# Engineering a nanobody against a sigma-70 region 2 domain

The target was the RNA polymerase sigma-70 region 2 domain-containing protein from a Flavobacteriales bacterium.

Target sequence: MSDQELLEGLRAHDRKVVERVYELVRPGLIKYVRDNSGTRDEALDIIQEAMLVAYLHITGPDFALTSALGTYVQGIGRNLWLKHLERYKKRYTPESHLRRSDNEA

Starting nanobody, numbered sequentially rather than by an antibody scheme: QVQLQESGGGLVQAGGSLRLSCTVSGRTSSIKVNGWFRQAAGKGREFVAAMLGSNGRTYHTDSVKGRFTISKDSAKNTMYLQMNSLKPEDTAVYYCAHINFRLGESSAEFSFNWGQGTQVTVSS

The predicted pose of the binder on its target:
């Protein structure tokens, strides 16, 4: 199934295409999250969000796919997990003095 | 089953503001995404803004970022799109959508429910 077929299938809400894209990204994102301080359940939540964000982007007026669709969705999921870790780390690191100074406005 | 009802559309001059409302009824215990799409004459429906049910994070298409704000009132099961600094290019039928992404037992799918739409017309 081509990337264009996957893209058009997502835009058309094709259930088989949604499931295919999920299967393409699930193993890699589960591994990534578990390798980076997360649980399997957290990975499943990240995958769900990544697929949704990807869907919202592909329905935007200026979207152009520049990589394989599975790679694109996987990139979104990795970035979402990294941002989750960043927020968690800042919550537990009271020595984030520069951040507090920046936010005093 | 989820039912959606939009209101608040109308005619407004460029630079003006409107607030759209979308009332969601039916199964509400686990809503994944509520969003707004729009369709200008002769064009396909396009994404405008959405809110994730799980964490409240919002997403906006670039052309409305900074001008439109999505919010919700969970007590009323109502989602809002506050539209400020309106431009003629924002003229479209606006649709509320309930988007549910399901993983597991039966299928992995996006489930989309649409309202009937509300017309927004922005005059120059």

All structures and binding outcomes described here were computed, not measured.

## CDR3 and the flanking loops

Step 1 introduced p.Leu103Phe + p.Glu109Lys into the binder's CDR3, where Leu103 lay against target Tyr22 and Gln48, and Glu109 against target Arg15. Predicted binding was about the same, so the starting design remained the reference, the best design so far and the basis for the next step. Phe103 also reached target Met51, but Lys109 had no stable partner and binder Phe101 left target Val18, perhaps cancelling the gain.

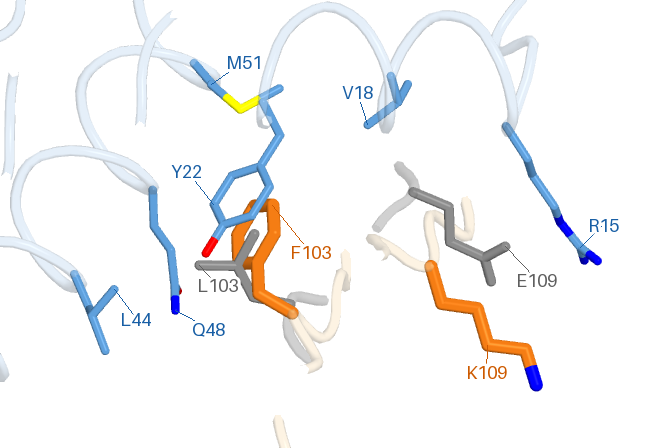
The mutations p.Leu103Phe + p.Glu109Lys, with old side chains in gray, new ones in orange, and target residues including Arg15, Tyr22, Gln48 and Met51 in blue. Here and below, any dashes link polar atoms that lie close in one sampled model; the discussion ignores those that don't recur across predictions.

Step 2 tried p.Ile31Thr + p.Leu103Ile. Ile31 in CDR1 had no lasting contact, while Leu103 met target Tyr22 and Gln48. The variant was predicted to bind better and became the reference. Thr31 grazed target Leu52, Ile103 added target Ile47, and binder Phe101 gained contact with target Tyr22 and a backbone hydrogen bond to Gln48. Isoleucine may have seated CDR3 more favorably, although neither mutation was tested alone.

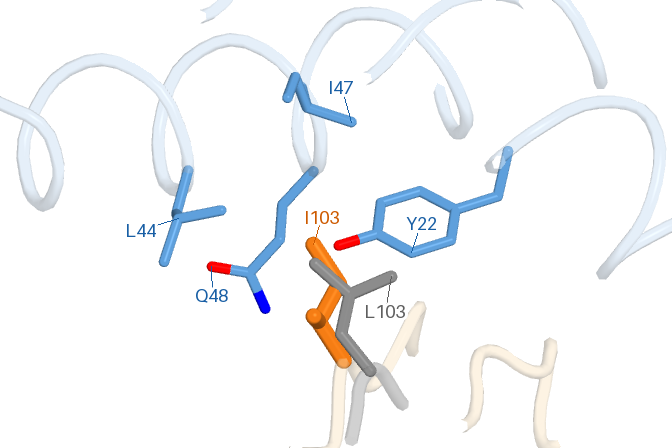
The mutation p.Leu103Ile beside target Tyr22, Leu44, Ile47 and Gln48.

Step 3 combined p.Ser54Leu + p.Ile103Val. Ser54 in CDR2 had brushed target Glu49, and Ile103 had touched target Tyr22, Ile47 and Gln48. The pair performed comparably in silico and was not kept. Leu54 only skimmed target Asp45, while the shorter Val103 gave up Ile47, suggesting that this contact mattered little.

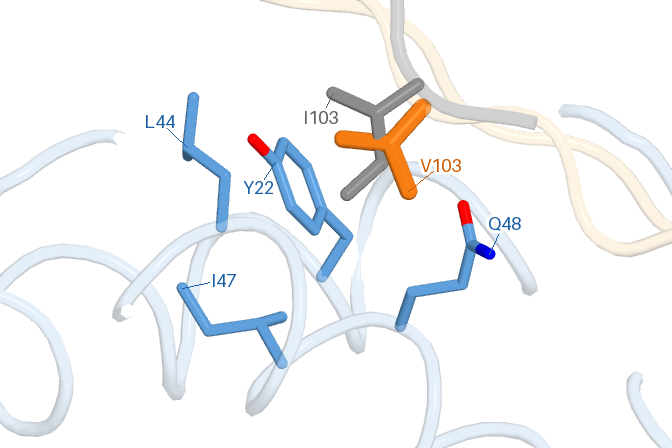
The mutation p.Ile103Val near target Tyr22, Ile47 and Gln48.

Step 4 made p.Glu109Tyr, replacing a glutamate that formed a salt bridge with target Arg15 in the reference. This was a better predicted binder and was carried forward. Tyr109 rested against Arg15 without the salt bridge. Aromatic rings can interact favorably with arginine's flat, charged end, which may have outweighed the lost ion pair.

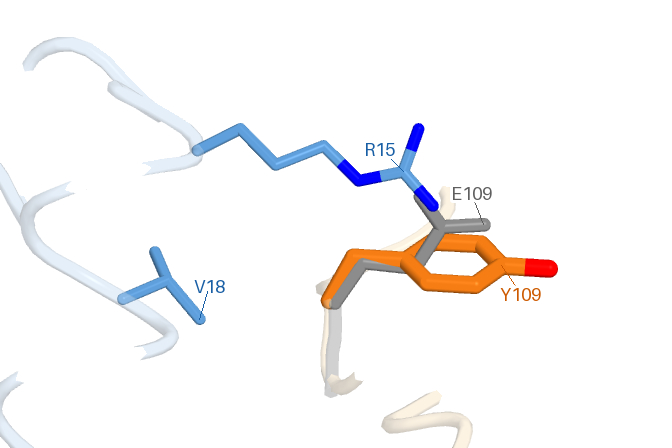
The mutation p.Glu109Tyr with target Arg15 and Val18.

## CDR2 and the target's basic patch

Step 5 introduced p.Ser54Arg + p.Arg57Asp. Ser54 lightly touched target Glu49, and Arg57 sat near the positively charged target Lys83 and Arg87. The variant outperformed the reference in silico and replaced it. Asp57 formed a salt bridge with Arg87, Arg54 had no persistent contact in this model, and binder Phe110 reached target Leu10. Turning repulsion into attraction was a plausible explanation, though the two mutations were not separated.

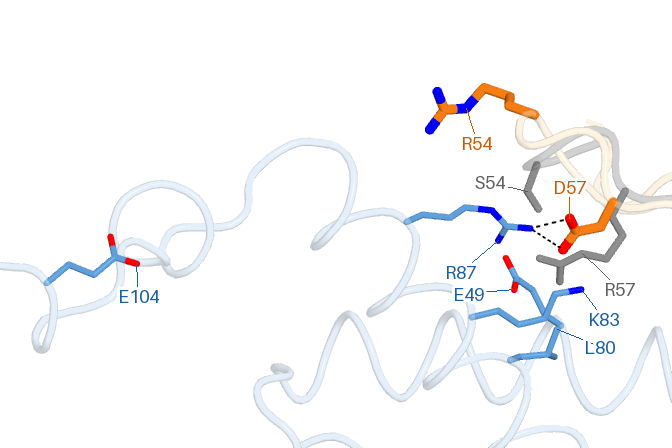
The mutations p.Ser54Arg + p.Arg57Asp near target Glu49, Leu80, Lys83 and Arg87.

Step 6 tested p.Asp57Thr + p.Ala108Ile. Asp57 had paired with target Arg87, and Ala108 in CDR3 had touched target Tyr22. The design was predicted to bind far worse and was discarded. Ile108 added target Glu19, but Thr57 only grazed Arg87. Binder Asn55 and Tyr59 lost target Arg87 and Leu56, respectively, and binder Phe101 lost its backbone hydrogen bond. Both the missing charge and the extra bulk may have contributed.

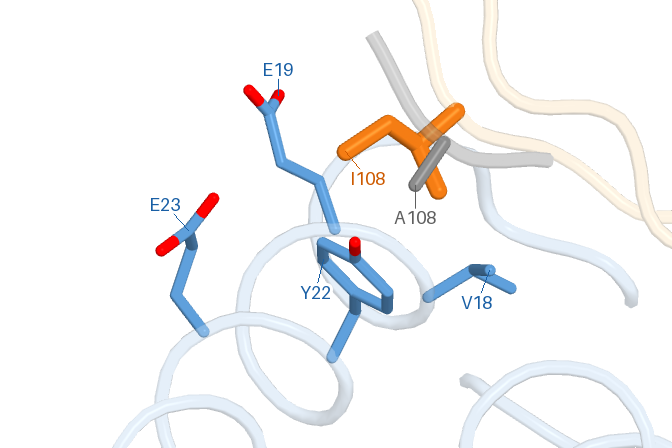
The mutation p.Ala108Ile beside target Val18, Glu19, Tyr22 and Glu23.

## CDR3 along the target's helices

Step 7 paired p.Lys32Tyr + p.Phe112Val. Lys32 in CDR1 lay against target Leu52, and Phe112 in CDR3 against target His13 and Tyr55. Predicted binding was essentially unchanged, and the reference stood. Tyr32 hardly reached Leu52, Val112 kept only His13, and binder Phe101 lost its backbone hydrogen bond. New contacts from binder Thr31 to target Gln48 and binder Phe37 to target Thr59 may have compensated.

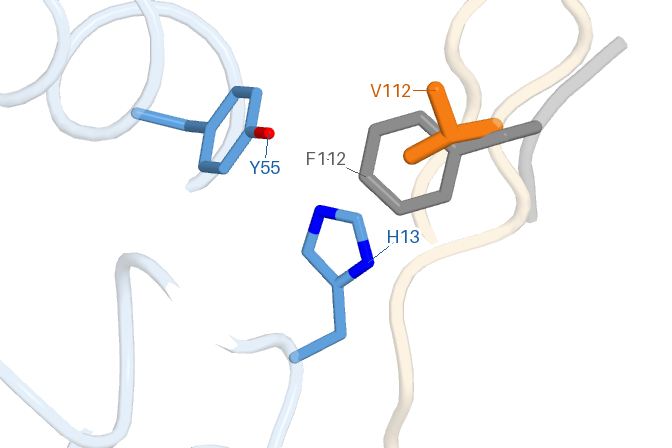
The mutation p.Phe112Val with target His13 and Tyr55.

Step 8 combined p.Ile103Val + p.Phe112Val. Ile103 had contacted target Tyr22 and Gln48, and Phe112 target His13 and Tyr55. The combination underperformed in silico and was dropped. Val103 added target Leu44 and CDR3 made new backbone hydrogen bonds, but Val112 lost Tyr55. Binder Lys32 also left target Leu52, and binder Val33 and Phe37 left target Leu56. Shortening both side chains probably cost more packing than the new bonds repaid.

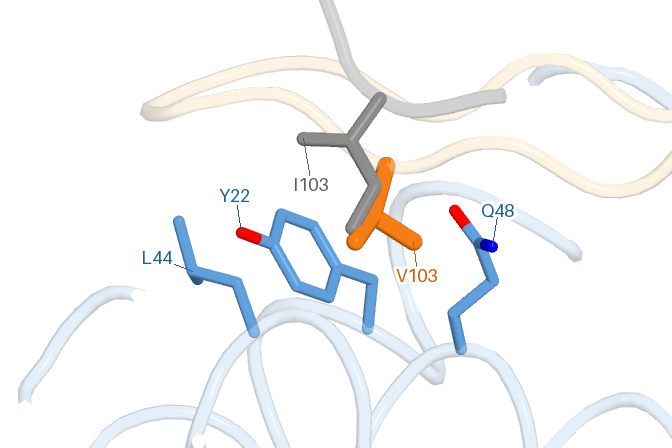
The mutation p.Ile103Val among target Tyr22, Leu44 and Gln48.

Step 9 made p.Asn55Gly + p.Tyr109Phe, at residues touching target Arg87 and Arg15, respectively. The result was a poorer predicted binder and was not retained. Phe109 still met Arg15, but Gly55 had no stable contact, and binder Tyr59 and Phe110 lost target Leu56 and Leu10, respectively. A more flexible CDR2 or the missing tyrosine hydroxyl could have been responsible.

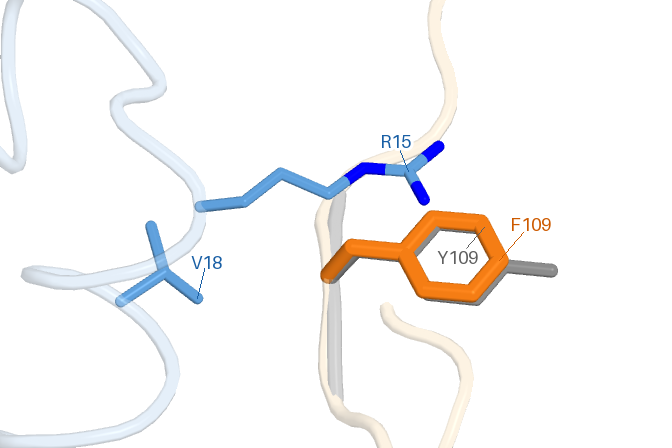
The mutation p.Tyr109Phe beside target Arg15 and Val18.

Step 10 introduced p.Ala50Ile + p.Phe110Tyr. Ala50 in CDR2 touched target Leu56, while Phe110 nestled among target Leu10, Val18, Met51, Leu52 and Tyr55. This variant was predicted to bind worse and was set aside. The nanobody shifted on the target, and Ile50 added Leu52. Tyr110 hydrogen-bonded to the backbone of target His13 and met Arg15, but left Leu10, Met51 and Leu52. Its hydroxyl may have suited that nonpolar site poorly, although the larger Ile50 could also have driven the shift.

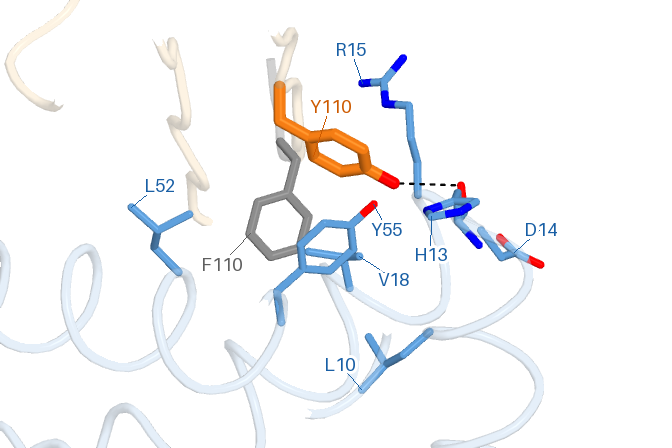
The mutation p.Phe110Tyr with target Leu10, His13, Arg15, Val18, Leu52 and Tyr55.

Step 11 tested p.Ser106Gly, at a CDR3 residue in marginal contact with target Glu19. It roughly matched the reference in silico and was not adopted. Gly106 remained just as peripheral, binder Ala108 gained a backbone hydrogen bond to Glu19, and binder Tyr59 left target Leu56. The serine side chain apparently contributed little.

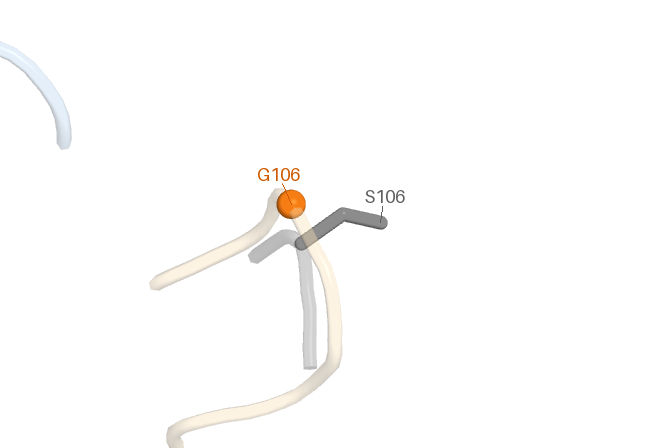
The mutation p.Ser106Gly, with no target residue near enough to be drawn.

Step 12 made p.Phe110Ala, changing the residue surrounded by target Leu10, Val18, Met51, Leu52 and Tyr55. It gave a far poorer predicted binder and was rejected. Ala110 reached only Val18, and the losses spread: binder Lys32, Phe37 and Phe101 parted from target Leu52, Leu56 and Tyr22, respectively. New backbone hydrogen bonds in CDR3 did not make up the difference. This single mutation suggested that the ring anchored the surrounding interface.

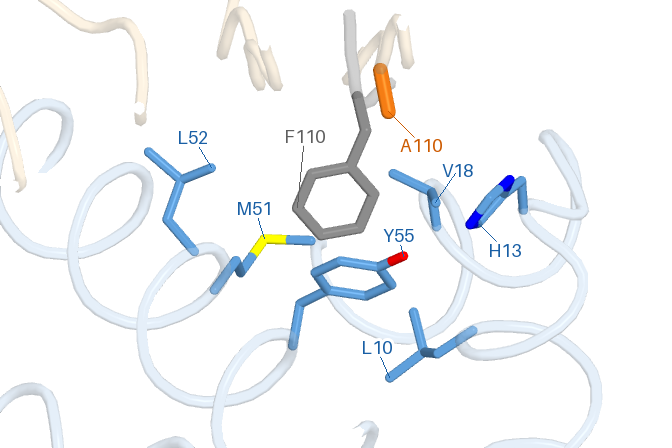
The mutation p.Phe110Ala among target Leu10, Val18, Met51, Leu52 and Tyr55.

## CDR1 and the helix bearing target Leu52

Step 13 combined p.Lys32Tyr + p.Ser111Asp. Lys32 had rested on target Leu52, while Ser111 in CDR3 had no regular partner. The variant was predicted to bind better and became the reference. Tyr32 only brushed Leu52 and Asp111 made no lasting contact, so the contacts did not explain the gain.

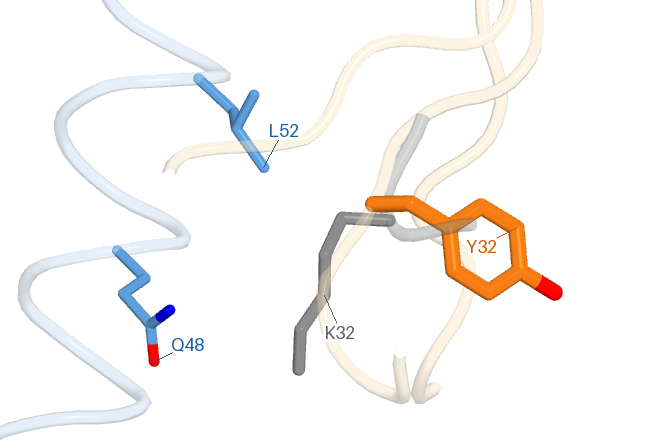
The mutation p.Lys32Tyr near target Gln48 and Leu52.

Step 14 tried p.Thr31Ile + p.Ala108Met, where the old residues touched target Gln48 and Tyr22, respectively. Predicted binding stayed about level, leaving the reference in place. Ile31 added target Asp45 and Glu49, and Met108 added target Glu19, but binder Phe101 lost its backbone hydrogen bond. Nonpolar contact with acidic residues probably offered little in return.

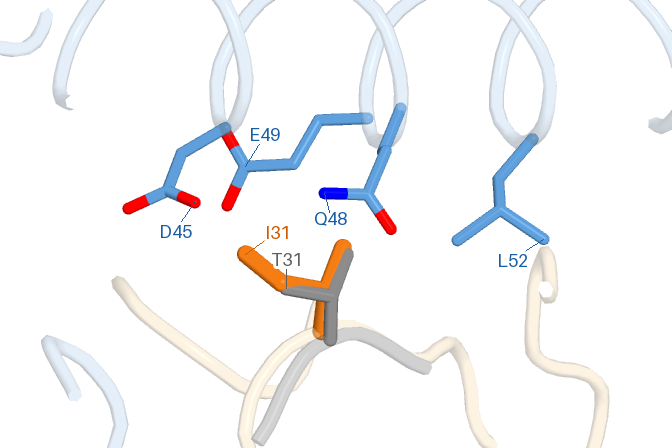
The mutation p.Thr31Ile beside target Asp45, Gln48, Glu49 and Leu52.

Step 15 introduced p.Val33Ile + p.Ser107Asp. Val33 in CDR1 lay against target Leu52 and Leu56, and Ser107 in CDR3 skimmed target Glu19. The pair underperformed in silico and was not kept. Ile33 retained both leucines, but Asp107 sat near the similarly charged Glu19. In the binder framework, Glu46 left target Pro61, and Phe47 lost its contact and backbone hydrogen bond with target Thr59. Repulsion or added bulk may have disturbed the fit.

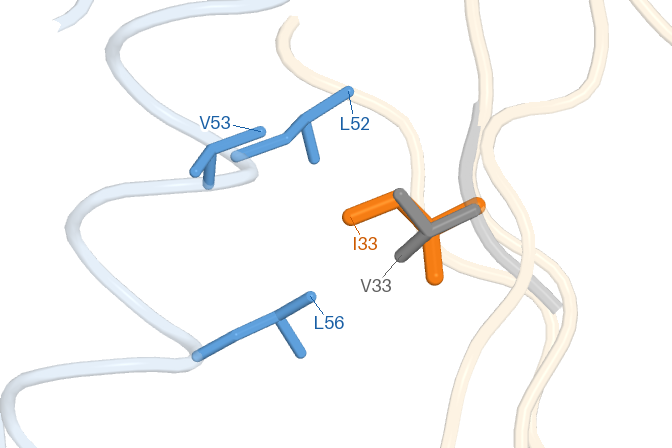
The mutation p.Val33Ile with target Leu52, Val53 and Leu56.

Step 16 tested p.Tyr32Met + p.Asp57Gln. Tyr32 had grazed target Leu52, and Asp57 had formed the salt bridge with target Arg87. Predicted to bind worse, this variant was discarded. Met32 engaged target Gln48, Glu49 and Leu52, but Gln57 made only faint contact with target Leu80, Lys83 and Arg87. As in step 6, loss of the salt bridge was a likely contributor, though it was not tested alone.

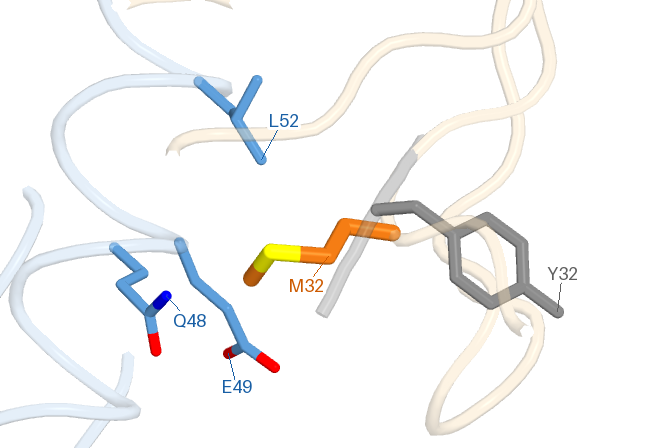
The mutation p.Tyr32Met near target Gln48, Glu49 and Leu52.

Step 17 made p.Tyr32Trp + p.Phe101Tyr. Tyr32 lightly touched target Leu52, while Phe101 in CDR3 contacted target Val18, Tyr22, Gln48, Met51 and Leu52. The design was predicted to bind far worse, and the reference was retained. Trp32 remained marginal. Tyr101 kept the same neighbors but lost the backbone hydrogen bond to Gln48, and binder Ala108 and Phe110 left target Tyr22 and Leu10, respectively. A hydroxyl in this largely nonpolar site may have unsettled CDR3, although the tryptophan could not be excluded as a cause.

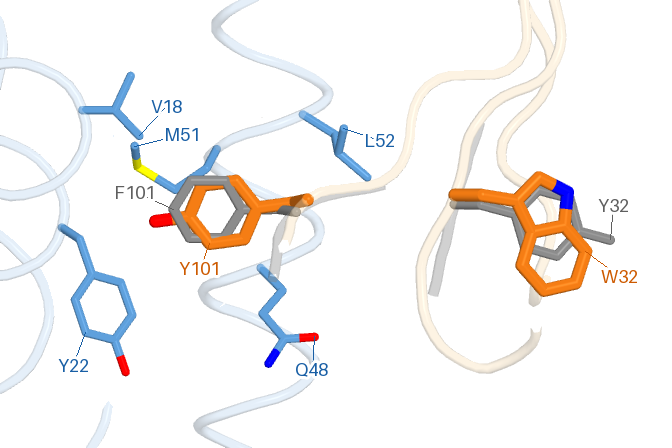
The mutations p.Tyr32Trp + p.Phe101Tyr with target Val18, Tyr22, Gln48, Met51 and Leu52.

## The interface as a whole

The best design came from step 13 and carried p.Ile31Thr + p.Lys32Tyr + p.Ser54Arg + p.Arg57Asp + p.Leu103Ile + p.Glu109Tyr + p.Ser111Asp. It was predicted to bind far better than the starting nanobody. Its interface was modelled with confidence and included a salt bridge from binder Arg54 to target Glu49.

Final sequence: QVQLQESGGGLVQAGGSLRLSCTVSGRTSSTYVNGWFRQAAGKGREFVAAMLGRNGDTYHTDSVKGRFTISKDSAKNTMYLQMNSLKPEDTAVYYCAHINFRIGESSAYFDFNWGQGTQVTVSS

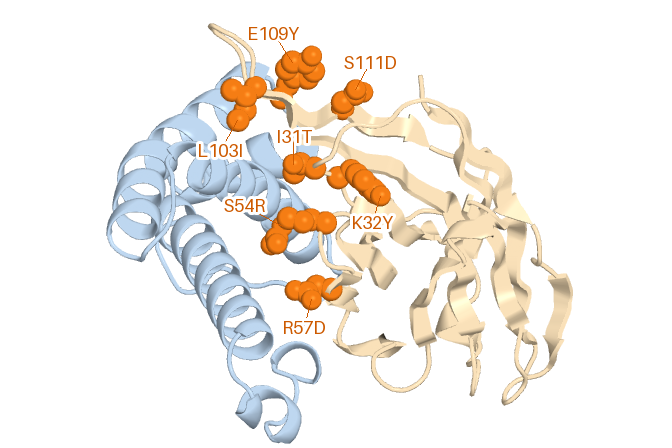
The final complex, with the target in pale blue, the binder in pale orange, and side chains that differ from the start as orange spheres.

The predictions favored a nonpolar aromatic core, with binder Phe101 and Phe110 against target Val18, Met51 and Leu52. The evidence was clearest for Phe110. Beside this core, binder Ile103 met target Tyr22 and Gln48, and binder Phe112 met target His13 and Tyr55. Binder Val33, Phe37, Phe47, Ala50 and Tyr59 surrounded target Leu56. At the edges, the favored binder residues were tyrosine at 109, against target Arg15, and aspartate at 57, opposite target Arg87.

The predictions disfavored removing the ring at binder position 110. On the less certain evidence of paired mutations, they also argued against adding hydroxyls at 101 or 110, shortening 103 and 112 together, losing the negative charge at 57, and placing an acid at 107 near target Glu19.